Shaping a nanobody against an actinomycete carrier domain

How does a binder cover a greasy patch of protein while also satisfying the charges around it? Nonpolar side chains need a close fit, whereas charged ones need water or an opposite charge nearby. Our target, a carrier domain-containing protein from Actinomycetes, poses this problem on a largely helical surface. All structures and binding effects here are computed, not measured.

The target sequence is: MSAESTTREQIASVTAEYLATELKISADGISGADALRDLPGADSMKLLRVVSKLERQWDVEFEDEAIFAVKTVDELVALVEKSVGGDLAKS

The starting nanobody is: QLQLVESGGGLVQAGGSMRLSCAASGSISGAVMGWHRQAPGKQRELVAAIDDGSTGYDDSVKGRFTISRDNTKNTVYLQMNSLKVEDTAVYYCARYEIGVIPAGTYWGQGTQVTVSS

Predicted starting complex, target first:
Amino acid sequence: MSAESTTREQIASVTAEYLATELKISADGISGADALRDLPGADSMKLLRVVSKLERQWDVEFEDEAIFAVKTVDELVALVEKSVGGDLAKS
Amino acid sequence: QLQLVESGGGLVQAGGSMRLSCAASGSISGAVMGWHRQAPGKQRELVAAIDDGSTGYDDSVKGRFTISRDNTKNTVYLQMNSLKVEDTAVYYCARYEIGVIPAGTYWGQGTQVTVSS
Repeated sequence: MSAESTTREQIASVTAEYLATELKISADGISGADALRDLPGADSMKLLRVVSKLERQWDVEFEDEAIFAVKTVDELVALVEKSVGGDLAKS
Repeated sequence: QLQLVESGGGLVQAGGSMRLSCAASGSISGAVMGWHRQAPGKQRELVAAIDDGSTGYDDSVKGRFTISRDNTKNTVYLQMNSLKVEDTAVYYCARYEIGVIPAGTYWGQGTQVTVSS
């Protein structure tokens, strides 16, 4: 098992947990293919807060254009993964 | 190009209050607006955001800070009460581009808030 695979799984788990907590839904009901705006309870303010919590989890700052492009749970996970990997190299 | 200019920062004693203003050069009606802050040695973090019908706050400021807006003056405010030393930061105003997750695309220059014990 590669370190990248393990890190991606950890990021996916934390992302689903933060979405579940903020939206007050079950993490088991969240799929990577789900559109974020279609998740029960989703709205712009709650999703903004999820992003803020993810940034704090790994002490990163996501680029605004990249945040704007995120539409699905998998895309949010990918953004975190890219930022964490790149930030470790740059920090 | 939309310009955002923050004001109202300065030095304040812990436990005190301060009100920040963000003047926009154009209409903010219908926009998602927000405040972020950056403390020395830290990444910029969300403090508060406001849209047409709701507000959102970072947990560290909830109950102490209030975001509001006056669309007739194209101005966003951040009322900061019960200030703590850890609130010391440069505070930035942002206008967000509307997507699934709002993302800031216009940023002010920042206003320094320093909280002394």

Residues are numbered sequentially along each chain, not by an antibody scheme. Every edit is in the binder, and each mutant is built on and compared with the baseline, the best design so far.

Begin with D58E in CDR2, where the binder's aspartate forms a salt bridge with target R56. Is this mutant a poorer binder than the baseline? No, it is predicted to be equivalent. Glutamate keeps the bridge and adds packing against R56, so either length of acid seems to serve. The baseline keeps D58.

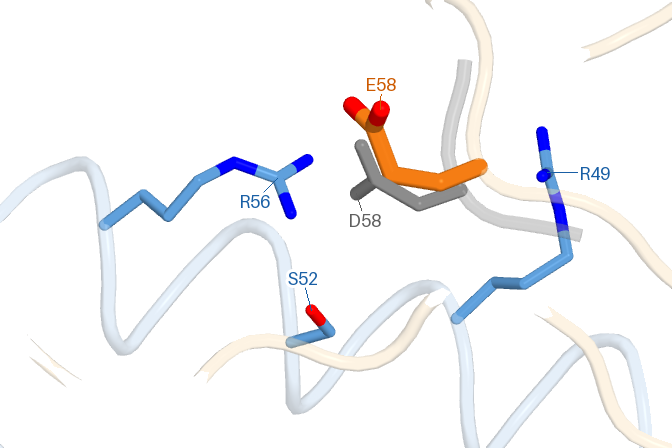
D58E near target R49, S52 and R56, with the old side chain in gray, the new one in orange and target residues in blue. The close-ups each come from a single predicted structure, whose polar contacts are dashed; the text counts only contacts that most of the models share.

In CDR3, binder E97 rests against target F68, while I101 nestles among the target's L36, L47, V51, I67 and V70. Is binding lost with E97R and I101L together? Yes, predicted binding declines, and the pair is dropped. The mutant cannot be placed reliably on the target, so no contacts tell us whether the charge reversal, the altered branching or both are responsible.

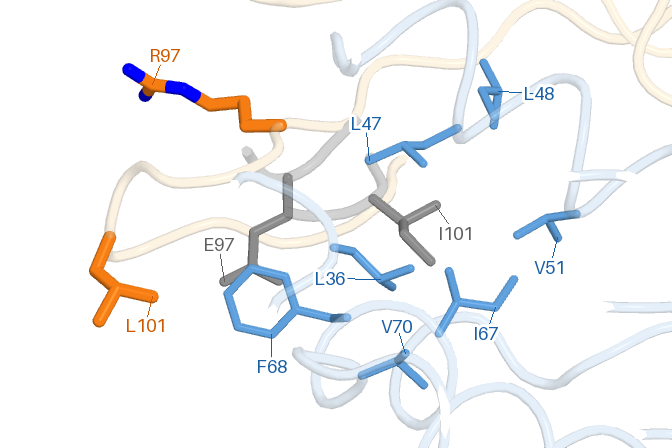
E97R and I101L overlaid on the baseline pose, with target L36, L47, L48, V51, I67, F68 and V70.

I50F enlarges a CDR2 residue that only grazes target M45. Does the nanobody bind better with it? No, its modelled binding is about the same, and I50 stays. The ring makes equally faint contact with M45, suggesting that extra bulk here finds little to cover.

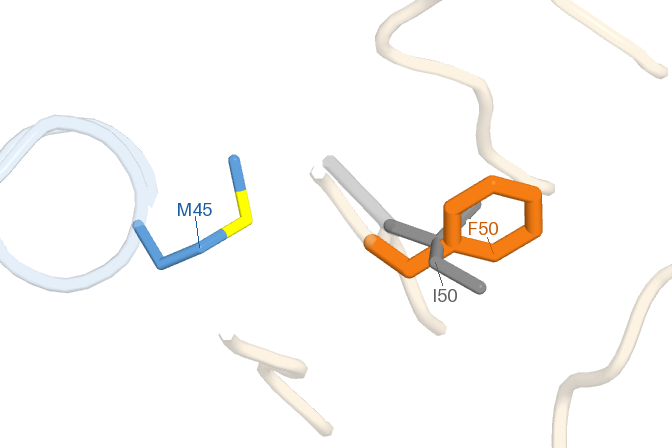
I50F beside target M45.

Y96F removes the hydroxyl from a CDR3 tyrosine that lies against target L48. Does that make a poorer binder? Yes, the prediction is poorer, so Y96 remains. No dependable bound structure emerges for the mutant. The hydroxyl might help organize the loop, but the contact with L48 does not explain the result.

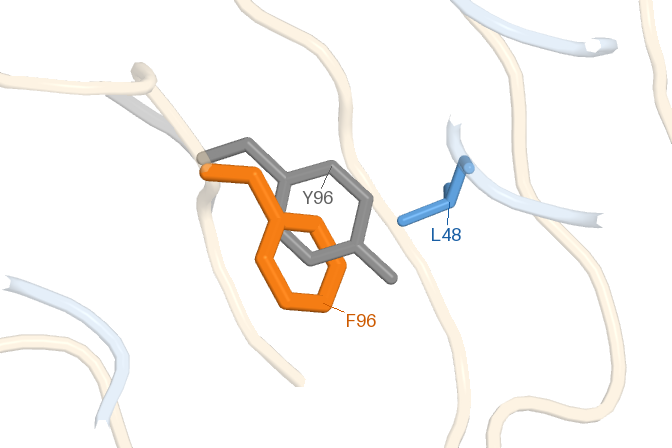
Y96F overlaid on the baseline pose, beside target L48.

Further along CDR3, G104 brushes target D64, and T105 has no consistent partner. Is binding lost with G104A and T105R? No, there is a large predicted gain, and both edits enter the baseline. The new arginine forms a salt bridge with target E65, while the alanine still only brushes D64. A positive charge plausibly suits this acidic edge, and alanine may stiffen the loop, but their contributions cannot be separated.

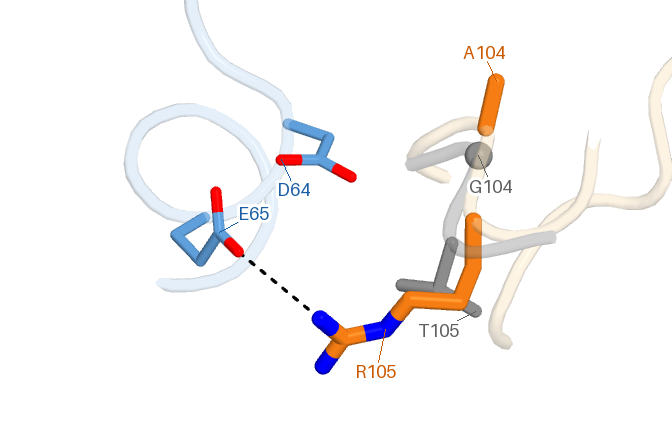
G104A and T105R with target D64 and E65.

A49L lengthens a small CDR2 side chain that touches target M45. Does this mutant bind better? No, it is computed to bind worse, and A49 is retained. Leucine reaches both M45 and L48 on the target, and binder I101 also picks up L48. Added contacts do not account for a decline, though the larger residue may be awkward to accommodate.

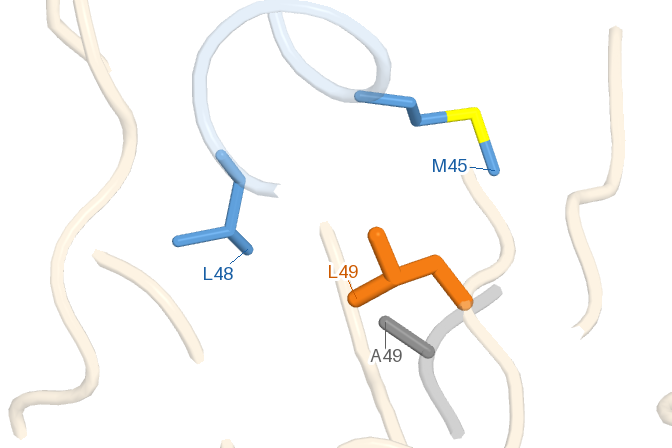
A49L with target M45 and L48.

G56L puts a side chain on a CDR2 glycine that scarcely meets target M45 and R49. Is the result a poorer binder? No, it is predicted to be a better one, and it becomes the baseline. Leucine lies across target M45, L48 and R49, probably covering nonpolar surface that glycine leaves open. Elsewhere, binder W107 gains a hydrogen bond to target D64, while binder A49 loses its contact with M45 and R105 its bridge to E65.

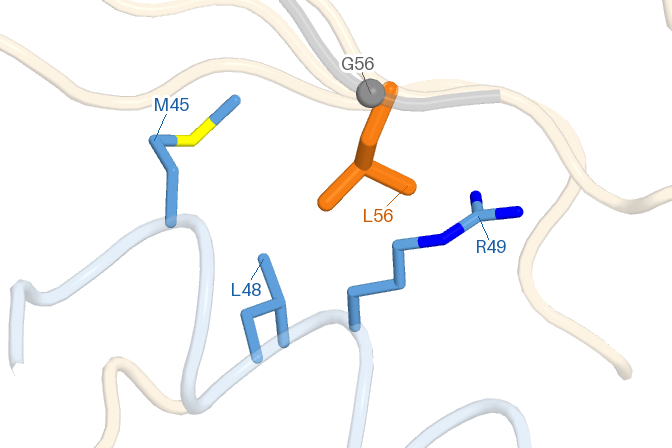
G56L with target M45, L48 and R49.

Back in CDR3, A103 sits against target D64, I67 and F68. Is binding lost with A103I? Yes, modelled binding falls, so alanine stays. Isoleucine touches the same residues and binder A49 regains target M45, but the framework suffers: Q43 leaves target V60, and R44 and W107 lose hydrogen bonds to target E61 and D64. The extra bulk may nudge the nanobody out of position.

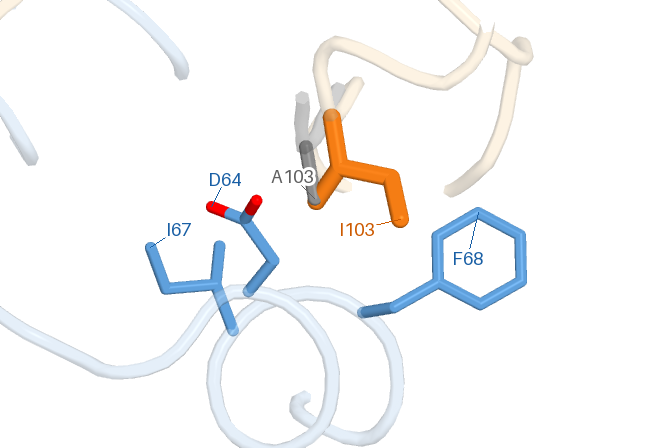
A103I with target D64, I67 and F68.

I101F places a ring where the CDR3 isoleucine fills the pocket of target L36, L47, V51, I67 and V70. Does the nanobody bind better? No, it is predicted to bind far worse, and I101 is kept. Phenylalanine reaches target L76 in place of V70. Some contacts form elsewhere, but binder L56, V100 and A103 part from target L48, L36 and D64, respectively. The pocket seems to select for shape as well as greasiness.

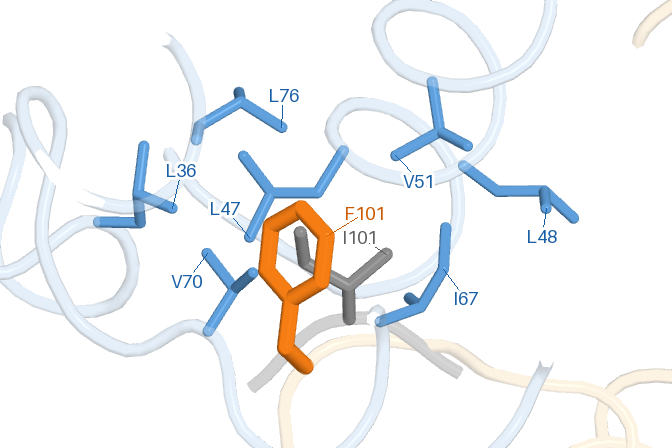
I101F among target L36, L47, L48, V51, I67, V70 and L76.

E97W replaces the CDR3 glutamate lying on target F68 with a large aromatic residue. Is this mutant a poorer binder? Yes, far poorer by computation, and the edit is discarded. Tryptophan meets target L47 instead, while binder I101 loses target V51 and I67, and V100 loses L36. It probably disturbs the seating of the loop, which a new salt bridge from binder R105 to target D64 fails to offset.

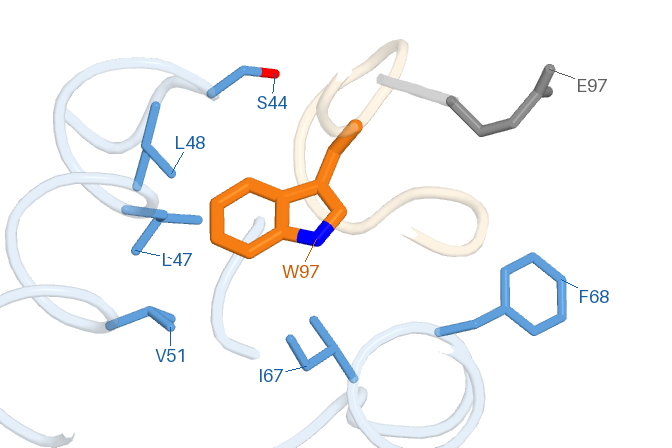
E97W with target S44, L47, L48, V51, I67 and F68.

Now take I101L with P102Y, changing the binder's pocket residue and the adjacent proline, which touches target S44 and L48. Is binding lost? Yes, predicted binding drops sharply, and neither edit is kept. Leucine retains the pocket contacts and tyrosine adds target M45, but binder L56 and V100 lose target L48 and L36, and framework contacts rearrange. Either edit could be distorting the fit of CDR3.

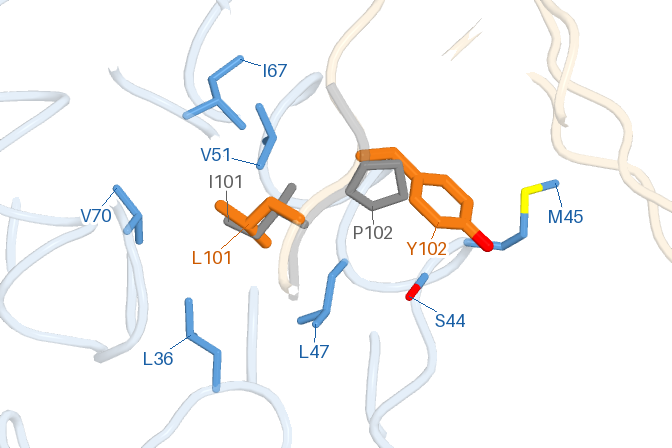
I101L and P102Y with target L36, S44, M45, L47, V51, I67 and V70.

D51S takes the charge off a CDR2 residue resting on target M45. Does binding improve? No, it is expected to be about the same, so D51 stays. Serine keeps the M45 contact, which suggests that the charge matters little here.

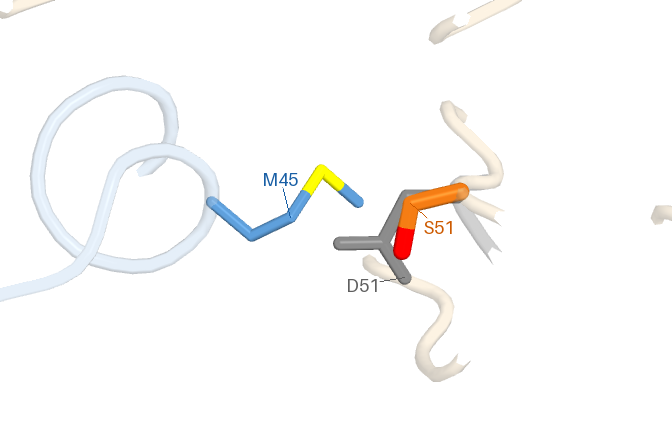
D51S beside target M45.

P102M changes only the CDR3 proline that lies against target S44 and L48. Is this a poorer binder than the baseline? Yes, a far poorer one in the prediction, and proline remains. Methionine keeps both partners and adds target M45. Binder G99 gains a backbone hydrogen bond to target S44, while W107 loses its bond to target D64. These shifts hardly explain so large a drop, so proline's restraint on the backbone may be what counts.

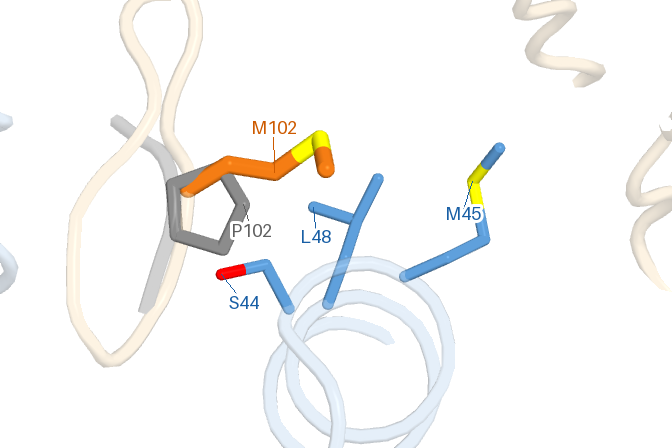
P102M with target S44, M45 and L48.

E97R, this time alone, reverses the charge of the CDR3 residue on target F68. Is binding lost? No, predicted binding improves, and R97 joins the baseline. Arginine still rests on F68, and binder R105 now bridges to target D64, although binder R44 and W107 lose hydrogen bonds and V100 leaves target L36. With target D64 and E65 nearby, a positive residue probably fits better than an acid. This casts suspicion on I101L in the earlier pairing with E97R, though the baseline has since changed.

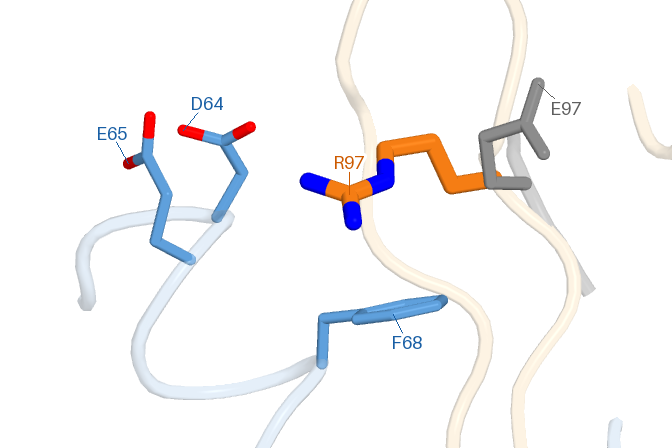
E97R with target D64, E65 and F68.

A104N brings an amide to a CDR3 position that only skims target D64. Does the nanobody bind better with it? No, its computed binding is far worse, and A104 stays. Asparagine makes no firmer contact, and the bridge from binder R105 to D64 disappears. It may unsettle its neighbor while offering nothing in return.

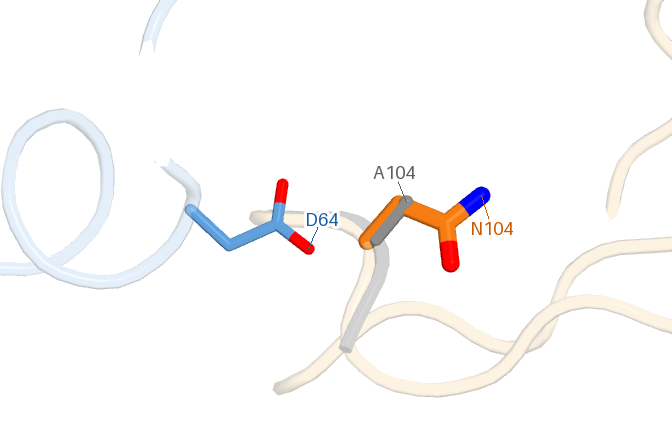
A104N beside target D64.

R97N swaps the CDR3 arginine on target F68 for a shorter, neutral residue. Is the mutant a poorer binder? Yes, it is modelled as poorer, so arginine remains. Asparagine also touches F68, and the contacts reveal no cause. A longer-range attraction between arginine and the target's acidic edge would fit both this result and the comparison with glutamate.

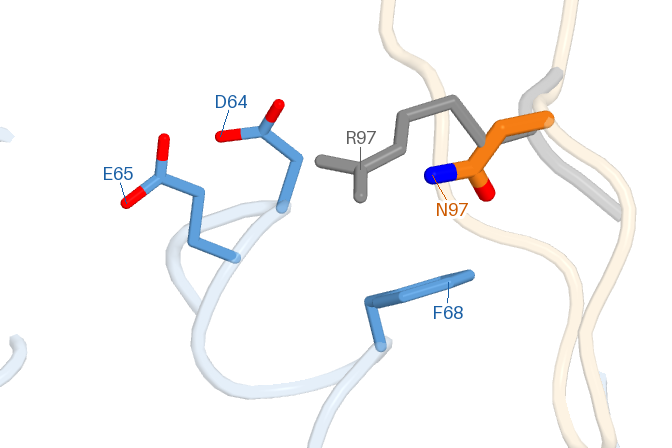
R97N with target D64, E65 and F68.

In this baseline, binder L56 covers target M45, L48 and R49, and P102 touches target S44. Is binding lost with L56I and P102Q? Yes, predicted binding declines, and both are left behind. Isoleucine keeps leucine's partners, while glutamine hydrogen-bonds to S44 and reaches L48. Given P102M, losing proline is the likelier cause, but this pair does not isolate it.

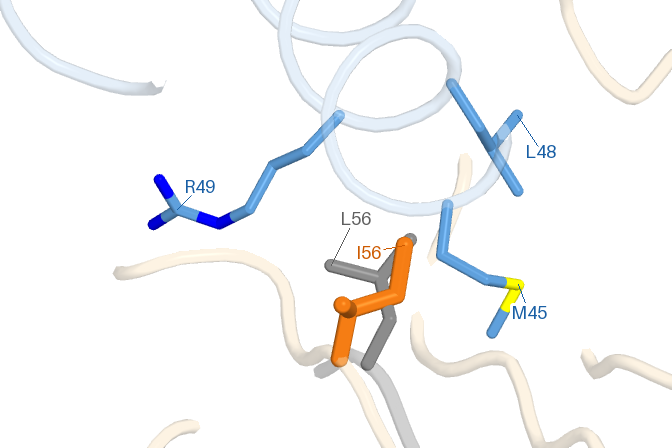
L56I with target M45, L48 and R49.

A104R puts a long, positive side chain where the CDR3 alanine grazes target D64. Does this mutant bind better? No, it is predicted to bind worse, and alanine is retained. Arginine forms salt bridges with target E55, E61 and D64 and a hydrogen bond to the backbone of target F62. However, binder A103 and R105 both lose hold of D64. As with asparagine, the disruption next door may outweigh anything gained.

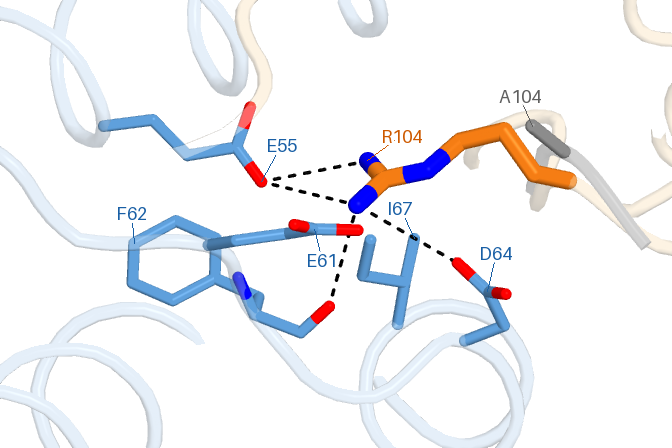
A104R with target E55, E61, F62, D64 and I67.

T55I and L56E alter adjacent CDR2 residues, the threonine just brushing target M45 and the leucine covering M45, L48 and R49. Is this mutant a poorer binder? No, it is computed to be equivalent, and the baseline stands. Isoleucine finds no steady partner. Glutamate keeps M45 and R49 and bridges to target K46, but sits near the like charge of target E22, while binder L46, A49 and P102 take up target L48. Gains and losses may roughly cancel.

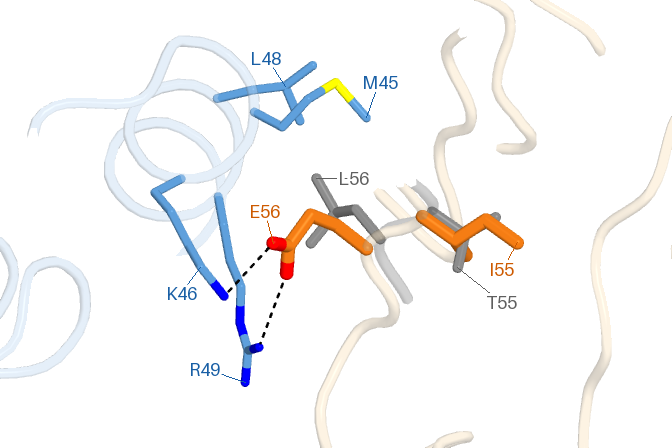
T55I and L56E with target M45, K46, L48 and R49.

The best design in the series carries G56L, E97R, G104A and T105R, and it is predicted to bind far better than the start, with a confidently modelled interface.

Its sequence is: QLQLVESGGGLVQAGGSMRLSCAASGSISGAVMGWHRQAPGKQRELVAAIDDGSTLYDDSVKGRFTISRDNTKNTVYLQMNSLKVEDTAVYYCARYRIGVIPAARYWGQGTQVTVSS

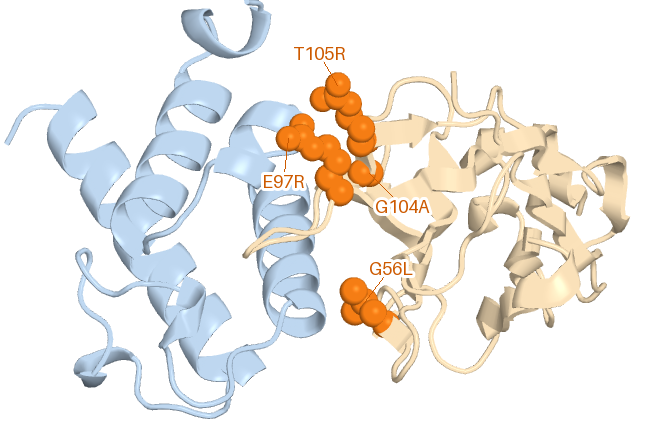
The final complex, with the target in pale blue, the binder in pale orange and the side chains that differ from the start as orange spheres.

What, then, does this target want from a binder? The predictions favor a closely fitted CDR3, with isoleucine at 101 in the pocket of target L36, L47, V51, I67 and V70. Around it they favor tyrosine at 96, proline at 102 and small alanines at 103 and 104. Toward the target's acidic D64 and E65 they favor arginine at binder positions 97 and 105, although the evidence for R105 is shared with A104.

In CDR2, leucine at 56 is favored over glycine for covering target M45, L48 and R49, though glutamate paired with T55I does about as well. Binder positions 50, 51 and 58 tolerate the edits tried. The framework completes the modelled interface with salt bridges from binder R44, E45 and D59 to target E61, R56 and R49, respectively, although no edit tests those binder residues.

The predictions argue against large rings at binder positions 97 and 101, extra bulk at 49, 103 and 104, and removing the proline at 102 or the hydroxyl at 96. Several such edits add contacts and still lower predicted binding, so judge a new side chain by what it displaces as well as by what it touches.